# A nanobody against the Rhodobacterales host attachment protein

Target, the host attachment protein from Rhodobacterales: MKRMQKGAYALIADGARALLVENIGTALAPELAVIRREEQENPPSGAQGTDKPGRMPDPGQGQRSAVENTDWHQLAEDRFAAGIAEMLGKLAQKGAFREIILVAPPKTLAELREKMPGAVRDRVVAEINKDLTGMPLDKIGVRIKEILDEMSG

Starting nanobody, numbered sequentially along the chain: QVQLQESGGGLVQAGGSLRLSCAASGNISNIYRMGWYRQAPGKEREFVASIFSDGDTNYADSVKGRFTISRDNAKNTVYLQMNSLKPEDTAVYYCAVVIYTRGRYITLTDYWGQGTQVTVSS

Here is the predicted structure of the unmutated complex.
């Protein structure tokens, strides 16, 4: 049965915000302490396109502009997920947590899963496919417990 | 705001025992967790053992069965009994205390001791 045990971490994230918490209560009565809060700034589309590292085989003017502007929000989200994965890796190496629950929309979960080091992946005890970043912290703990209970049931 | 006083380090032969102590004082009403970490020369600091305020304990695999963490609640002191010591246990041992603060959010603050040298000779 998967539960958010005392001392377990949870990452609550979407493409632009991340909240890293620890349950300092019990699994049945969670109390979430904030370890870290991250938020990214998405620069304007033109700024994102000026130094994009991607290579185009055909660098025509119009195609360059279209490629530079294509999916800039997704690209920014990819960099954000990589930063989160690196942070979690450093914390895992230091023994900051033994168990972590990932809570994020499907795209963010996929990017985190792809980018996280093995040390973090080995500590993931559950993934919750929901964006809870807008929810008050005291409700997030209760909501995670409810979802995990349903997953175990 | 929190002061940590470590003691008990020293030189010991392999197979021997040492007991480390760490007393916490100052603004300590909200201790969530106390523990021990160690750092050998040229290596990163690594987790050894921890004890929560309710008495639950955790150990690194490398020390399970040999080390025992305990605490004296009245003195806010954590102990690490280290038995069957090996040369690989040679390191500076650091006490750590984690305090929670209730405000707009619950936050955690780590406090670290100065470290005490443990040297295990063959």
């Amino acid at each position: 049965m998967k539960r958010m045990q005392k001392g377990a971490y949870a990452l609550i994230a979407d493409g632009a915000r991340a909240l890293l918490v620890e349950n300092i209560g019990t699994a049945l009565a969670p109390e979430l302490a904030v370890i870290r809060r991250e938020e990214q700034e998405n620069p304007p589309s033109g700024a994102q396109g000026t130094d994009k590292p991607g290579r185009m085989p055909d660098p025509g003017q119009g195609q360059r502009s279209a490629v530079e502007n294509t999916d800039w929000h997704q690209l920014a989200e990819d960099r954000f997920a990589a930063g989160i994965a690196e942070m979690l890796g450093k914390l895992a190496q230091k023994g900051a947590f033994r168990e972590i629950i990932l809570v994020a929309p499907p795209k963010t979960l996929a990017e985190l899963r792809e980018k996280m080091p093995g040390a973090v992946r080995d500590r993931v005890v559950a993934e919750i496919n929901k964006d809870l970043t807008g929810m008050p912290l005291d409700k997030i703990g209760v909501r995670i417990k409810e979802i995990l209970d349903e997953m175990s049931g | 705001q929190v002061q940590l006083q470590e003691s008990g380090g020293g030189l010991v032969q392999a197979g021997g025992s040492l007991r480390l102590s760490c007393a916490a004082s100052g603004n300590i009403s909200n201790i969530y967790r106390m523990g021990w970490y160690r750092q050998a020369p040229g290596k990163e600091r690594e987790f050894v053992a921890s004890i929560f305020s309710d008495g639950d304990t955790n150990y690194a695999d490398s020390v399970k069965g040999r080390f025992t963490i305990s605490r004296d609640n009245a003195k806010n002191t954590v102990y690490l009994q280290m038995n069957s010591l090996k040369p690989e246990d040679t390191a500076v041992y650091y006490c750590a205390v984690v305090i929670y603060t209730r405000g707009r959010y619950i936050t955690l603050t780590d406090y670290w001791g100065q470290g005490t040298q443990v040297t295990v000779s063959s």

All structures and binding effects described here are computed predictions, not laboratory measurements.

## Round 1: Phe52Tyr and Ile106Gln

The binder with Phe52Tyr and Ile106Gln should bind less avidly than the starting design, the current lead. In CDR3, Ile106 packs against target Ile24, Glu31 and Ala33 and shares a backbone hydrogen bond with Val34. Glutamine keeps the Ala33 and Val34 contacts and hydrogen-bonds to Glu31, but leaves Ile24, while binder Arg102 loses its salt bridge to Glu31. In CDR2, Tyr52 retains target Lys6 but releases Gly7. Either mutation could be responsible.

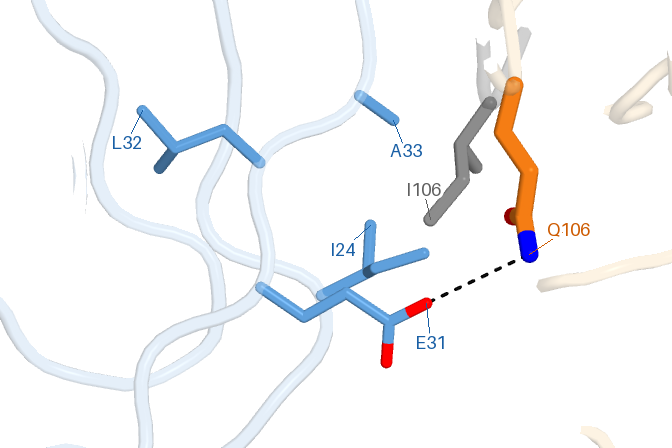
Ile106Gln beside target Ile24, Glu31, Leu32 and Ala33, with the old side chain gray, the new one orange and the target's residues blue. Each close-up shows one of several predicted models, with close polar atoms joined by dashes; only those that persist from model to model count as bonds in the text.

## Round 2: Ile106Val

Ile106Val is a predicted loss for binding. Valine preserves the contacts with target Ala33 and Val34 but no longer reaches Ile24 or Glu31. Isoleucine's extra carbon probably helps cover this largely nonpolar patch.

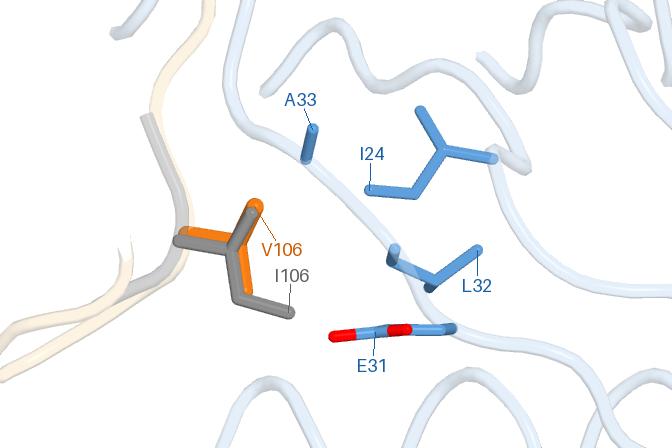
Ile106Val near target Ile24, Glu31 and Ala33, with the old binder laid onto the new pose.

## Round 3: Asn58Leu, Tyr100Thr and Leu108Tyr

For the Asn58Leu, Tyr100Thr and Leu108Tyr variant, predicted affinity falls sharply. In the current lead, Asn58 of CDR2 grazes target Arg98, while the CDR3 residues Tyr100 and Leu108 both rest on target Ile24, with Leu108 also meeting Glu22 and Ala33. Shrinking one and enlarging the other may spoil that fit, but the variant has no reliable docked structure to confirm this.

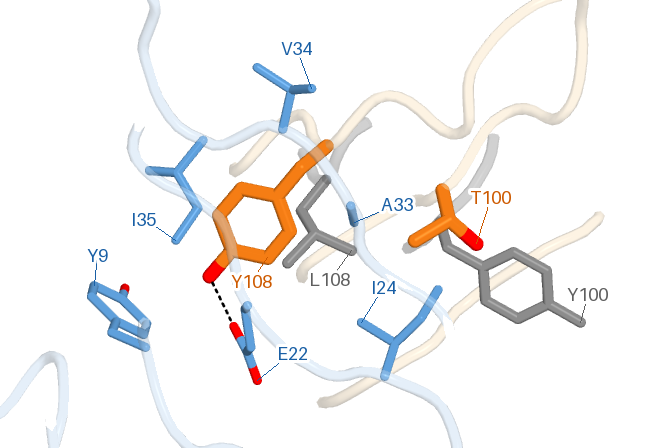
Leu108Tyr and Tyr100Thr with target Tyr9, Glu22, Ile24, Ala33, Val34 and Ile35.

## Round 4: Phe52Leu and Ile106Ala

Introduced into this binder, Phe52Leu and Ile106Ala are an expected setback for binding. Alanine, like valine, gives up target Ile24 and Glu31. Leu52 still touches target Lys6 but loses Gly7, and binder Asp54 loses its salt bridge to Lys6. New framework contacts with target Lys94 apparently do not compensate.

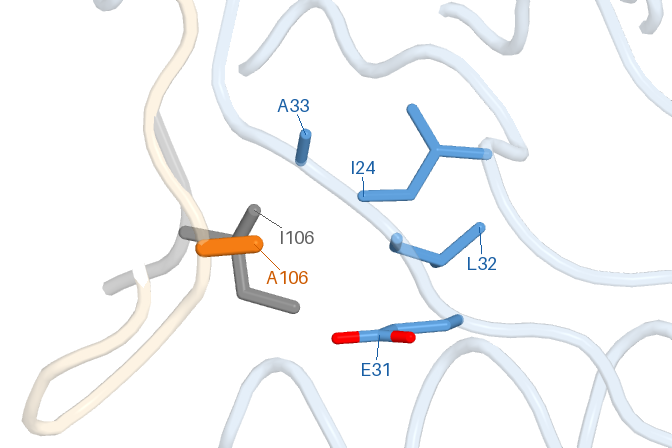
Ile106Ala with target Ile24, Glu31, Leu32 and Ala33.

## Round 5: Arg102Lys and Ile106Phe

For the Arg102Lys and Ile106Phe variant, the modelled interface binds worse. Phenylalanine keeps all of isoleucine's partners, but Lys102 in CDR3 fails to sustain arginine's salt bridge with target Glu31. Binder Tyr32 also loses a hydrogen bond to the backbone of target Asn23. The broken bridge is a plausible cause, although the ring may fit less well too.

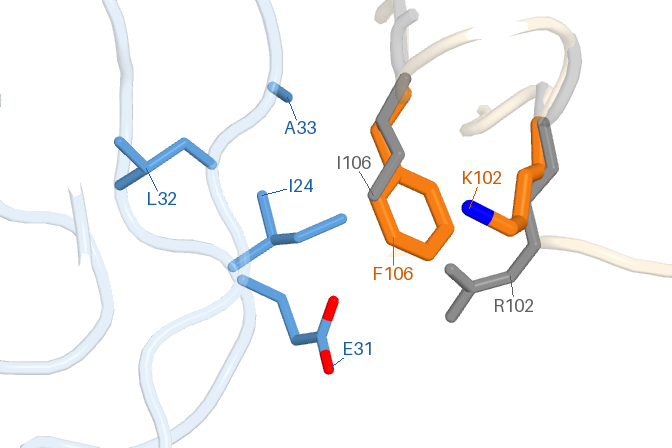
Ile106Phe and Arg102Lys with target Ile24, Glu31, Leu32 and Ala33.

## Round 6: Phe52Gly, Asn58Gly and Tyr105Leu

The binder with Phe52Gly, Asn58Gly and Tyr105Leu should bind far less avidly than the current lead. The mutations remove the ring lying on target Lys6 and Gly7, the side chain near Arg98, and the CDR3 ring on Val34 and Leu137. Two glycines may also loosen CDR2, but no dependable binding geometry emerges to test that idea.

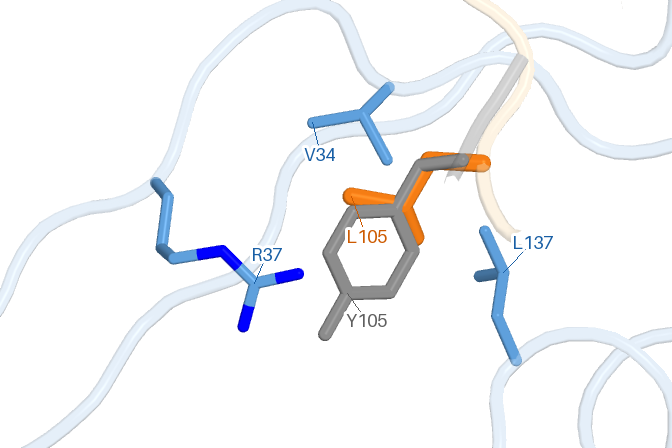
Tyr105Leu near target Val34, Arg37 and Leu137, with the variant laid onto the earlier design's pose.

## Round 7: Asp110Tyr

Asp110Tyr is a computed gain for binding. Neither residue at this CDR3 position touches the target steadily here, so direct contacts do not explain the result. The variant becomes the current lead.

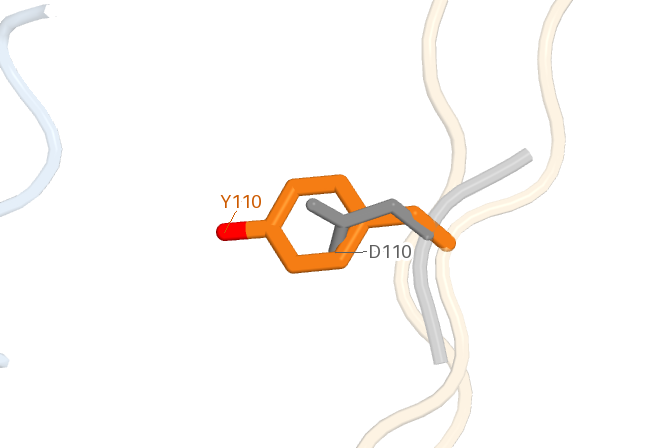
Asp110Tyr, with no target residue close enough to be drawn.

## Round 8: Arg33Lys and Ile106Pro

For the Arg33Lys and Ile106Pro variant, predicted affinity falls. In CDR1, lysine preserves arginine's salt bridge to target Glu22. Proline keeps target Ala33 and the backbone bond to Val34, and reaches Leu137, but abandons Ile24, Glu31 and Leu32, all touched by isoleucine in the current lead. Binder Asn58 and Tyr59 also let go of target Arg98.

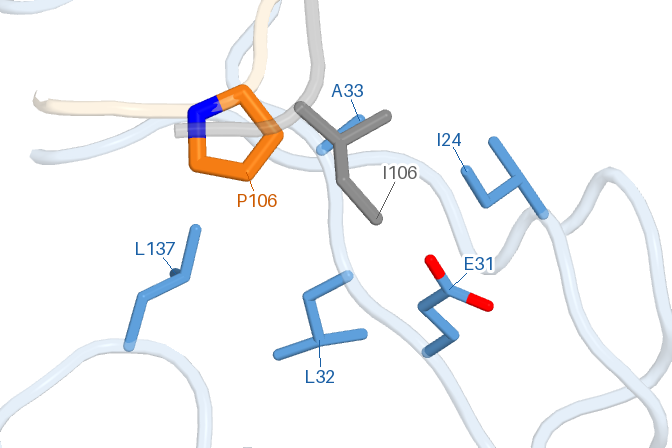
Ile106Pro with target Ile24, Glu31, Leu32, Ala33 and Leu137.

## Round 9: Ile106Pro

Introduced alone, Ile106Pro is a large predicted setback. Proline makes the same trade, and the contacts with target Arg98 again disappear, this time along with the bridge from binder Arg102 to target Glu31. Proline is therefore enough to harm this design, and Lys33 seems to have softened the effect.

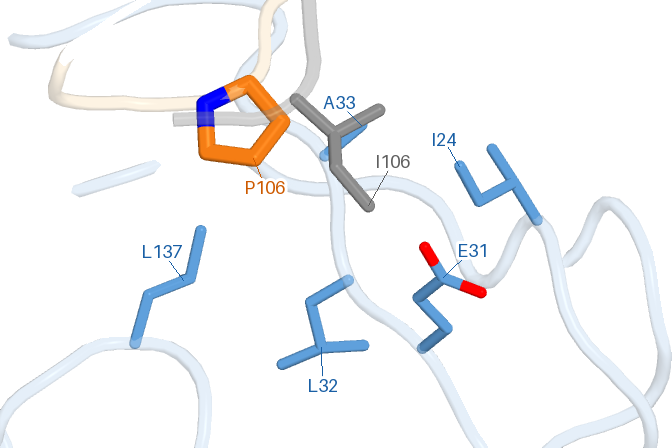
Ile106Pro as a single mutation, with target Ile24, Glu31, Leu32, Ala33 and Leu137.

## Round 10: Asn58Asp, Tyr105Glu and Ile106Pro

For the Asn58Asp, Tyr105Glu and Ile106Pro variant, the modelled interface binds better. Asp58 turns a packing contact with target Arg98 into a salt bridge. Glu105 replaces tyrosine's hydrogen bond to target Arg37 with another bridge, keeping Val34 but releasing Leu137. Pro106 touches Leu137 and retains the backbone bond to Val34.

Elsewhere, framework Glu44 pairs with target Arg123, while binder Tyr32 loses Glu22 and Asn23 on the target. Since proline alone is costly, the new charge pairs probably drive the gain, though neither acidic mutation is isolated. All three mutations enter the current lead.

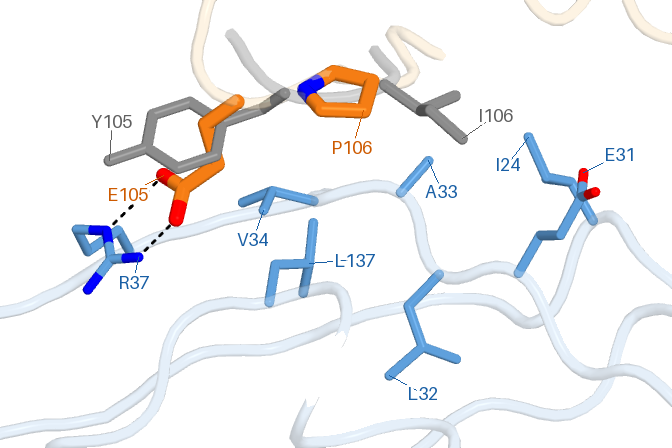
Ile106Pro and Tyr105Glu with target residues including Ile24, Val34, Arg37 and Leu137.

## Round 11: Pro106Val and Tyr110Trp

The binder with Pro106Val and Tyr110Trp should bind far less avidly than the current lead. In that lead, Tyr110 now hydrogen-bonds to target Tyr9 and Glu22 and packs on Tyr9 and Ile35. Tryptophan exchanges all this for target Ala96, which framework Trp112 vacates. Val106 swaps target Leu137 for Ala33, and the bridge from binder Glu44 to target Arg123 breaks. The two effects cannot be separated.

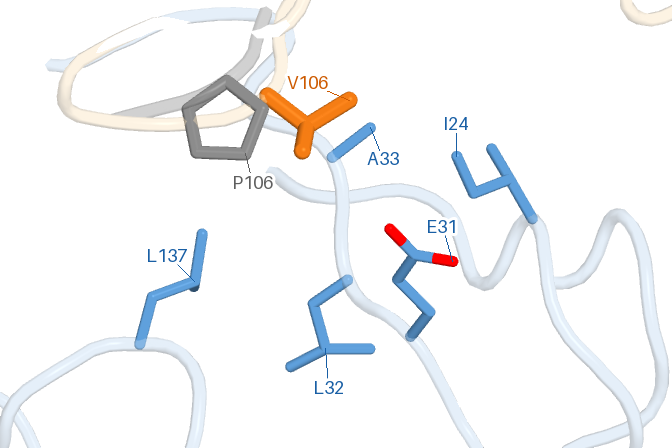
Pro106Val with target Ile24, Glu31, Leu32, Ala33 and Leu137.

## Round 12: Ile28Val and Phe52Tyr

Ile28Val with Phe52Tyr is a predicted gain for binding. Position 28 in CDR1 has no stable target contact before or after, and either ring at 52 lies against target Lys6. Binder Pro106 merely slips off target Leu137, so the contacts leave the gain unexplained. Both mutations are carried forward.

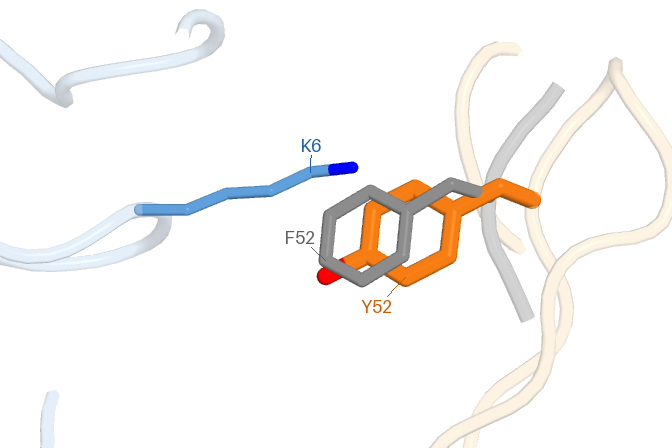
Phe52Tyr beside target Lys6.

## Round 13: Tyr32Phe and Arg33His

For the Tyr32Phe and Arg33His variant, computed affinity falls relative to the current lead. Phe32 packs on target Ile24 as tyrosine does. Histidine, shorter than arginine and mostly uncharged, only brushes target Glu22, making the lost salt bridge the likelier cause.

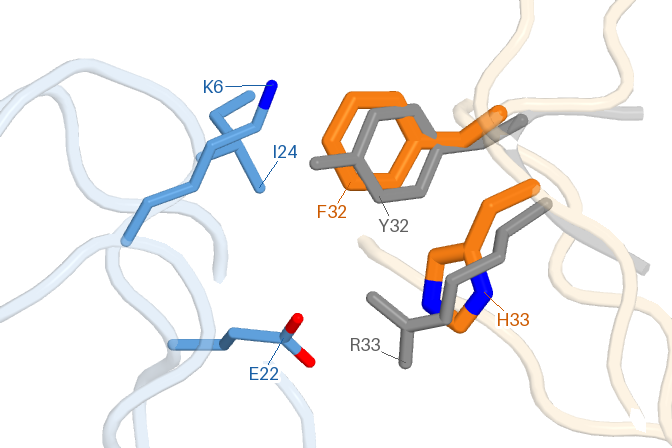
Tyr32Phe and Arg33His with target Lys6, Glu22 and Ile24.

## Round 14: Asp58Glu

Introduced into this binder, Asp58Glu is expected to be a neutral change. Both acids form a salt bridge with target Arg98, whose flexible side chain can presumably accommodate either length. The current lead keeps Asp58.

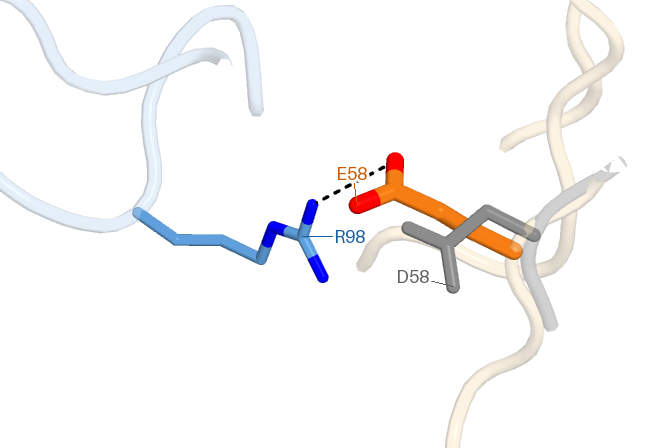
Asp58Glu beside target Arg98.

## Round 15: Tyr110Asp

For the Tyr110Asp variant, the modelled interface binds much worse. Aspartate forfeits tyrosine's contacts with target Tyr9, Glu22 and Ile35 and only skims Lys94, while binder Trp112 leaves target Ala96. In agreement with round 7, a small acid seems ill suited to a site offering nonpolar surface beside a glutamate.

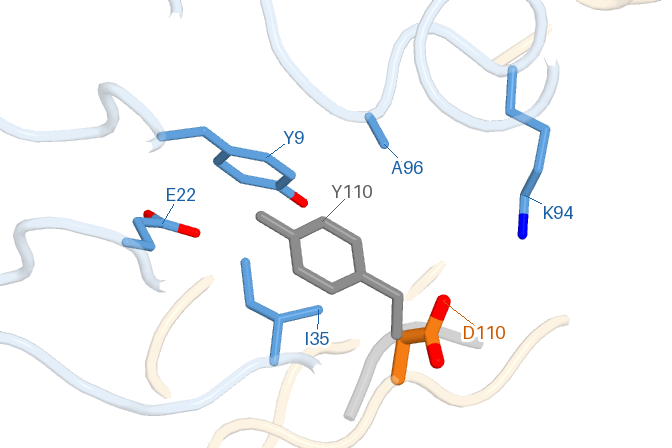
Tyr110Asp with target Tyr9, Glu22, Ile35, Lys94 and Ala96.

## Round 16: Glu105Leu and Tyr110Trp

The binder with Glu105Leu and Tyr110Trp should bind about as avidly as the current lead. Leucine loses the bridge to target Arg37 but adds Leu137 to its packing on Val34. Tryptophan loses target Glu22 and Ile35, yet hydrogen-bonds to Tyr9 and packs on Ala96. New nonpolar contacts may offset the losses, and tryptophan is evidently tolerable in this company. Neither mutation is retained.

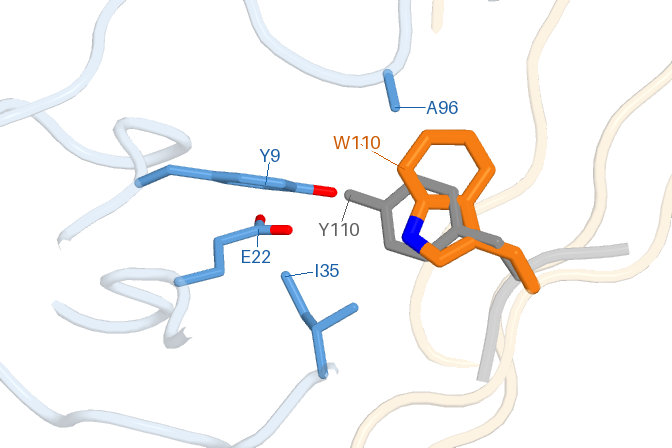
Tyr110Trp with target Tyr9, Glu22, Ile35 and Ala96.

## Round 17: Tyr100Asn

Tyr100Asn is a predicted loss for binding. The tyrosine ring rests on target Ile24, which the small, polar asparagine scarcely reaches. Binder Thr107 and Tyr110 also lose target Val34 and Ile35, respectively, suggesting that the ring helps position CDR3.

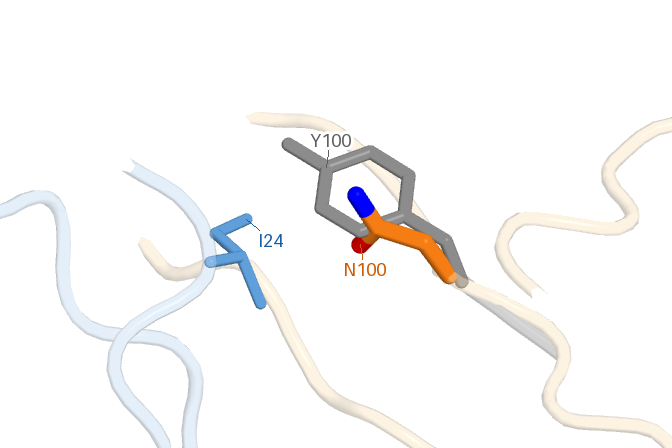
Tyr100Asn beside target Ile24.

## What the target wants from a binder

The best design overall comes from round 12 and carries Ile28Val, Phe52Tyr, Asn58Asp, Tyr105Glu, Ile106Pro and Asp110Tyr. It has a confidently modelled interface and is predicted to bind far better than the starting nanobody.

Final sequence: QVQLQESGGGLVQAGGSLRLSCAASGNVSNIYRMGWYRQAPGKEREFVASIYSDGDTDYADSVKGRFTISRDNAKNTVYLQMNSLKPEDTAVYYCAVVIYTRGREPTLTYYWGQGTQVTVSS

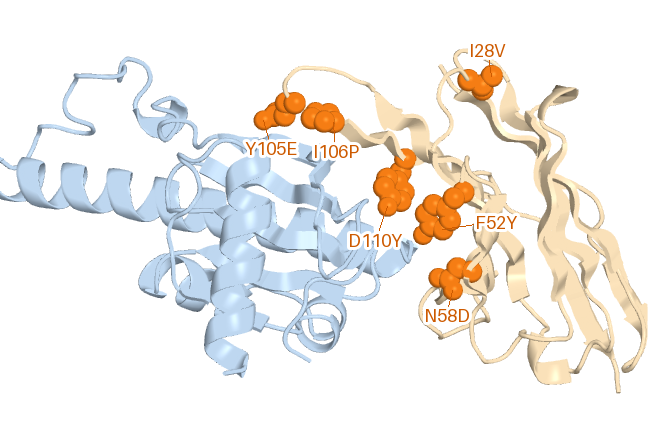
The final complex, with the target pale blue, the binder pale orange and the side chains that differ from the start as orange spheres.

The predictions favor a CDR3 that bonds to the backbone of target Val34 through binder positions 106 and 108, with Tyr32, Tyr100 and Leu108 covering target Ile24. They favor an aromatic residue at binder position 110, where tyrosine meets target Tyr9, Glu22 and Ile35, and retain a ring at 52 against target Lys6.

Around this core, the models favor complementary charges: binder Arg33 opposite target Glu22, either acid at 58 opposite Arg98, and framework Glu44 opposite Arg123. Position 105 can pair a glutamate with target Arg37 or, alongside Trp110, offer leucine to Val34 and Leu137.

The predictions disfavor aspartate at binder position 110, asparagine at 100 and, less certainly, histidine at 33. Position 106 depends on its surroundings: isoleucine fares best in the early designs, and proline appears in an improved design only together with the acids at 58 and 105.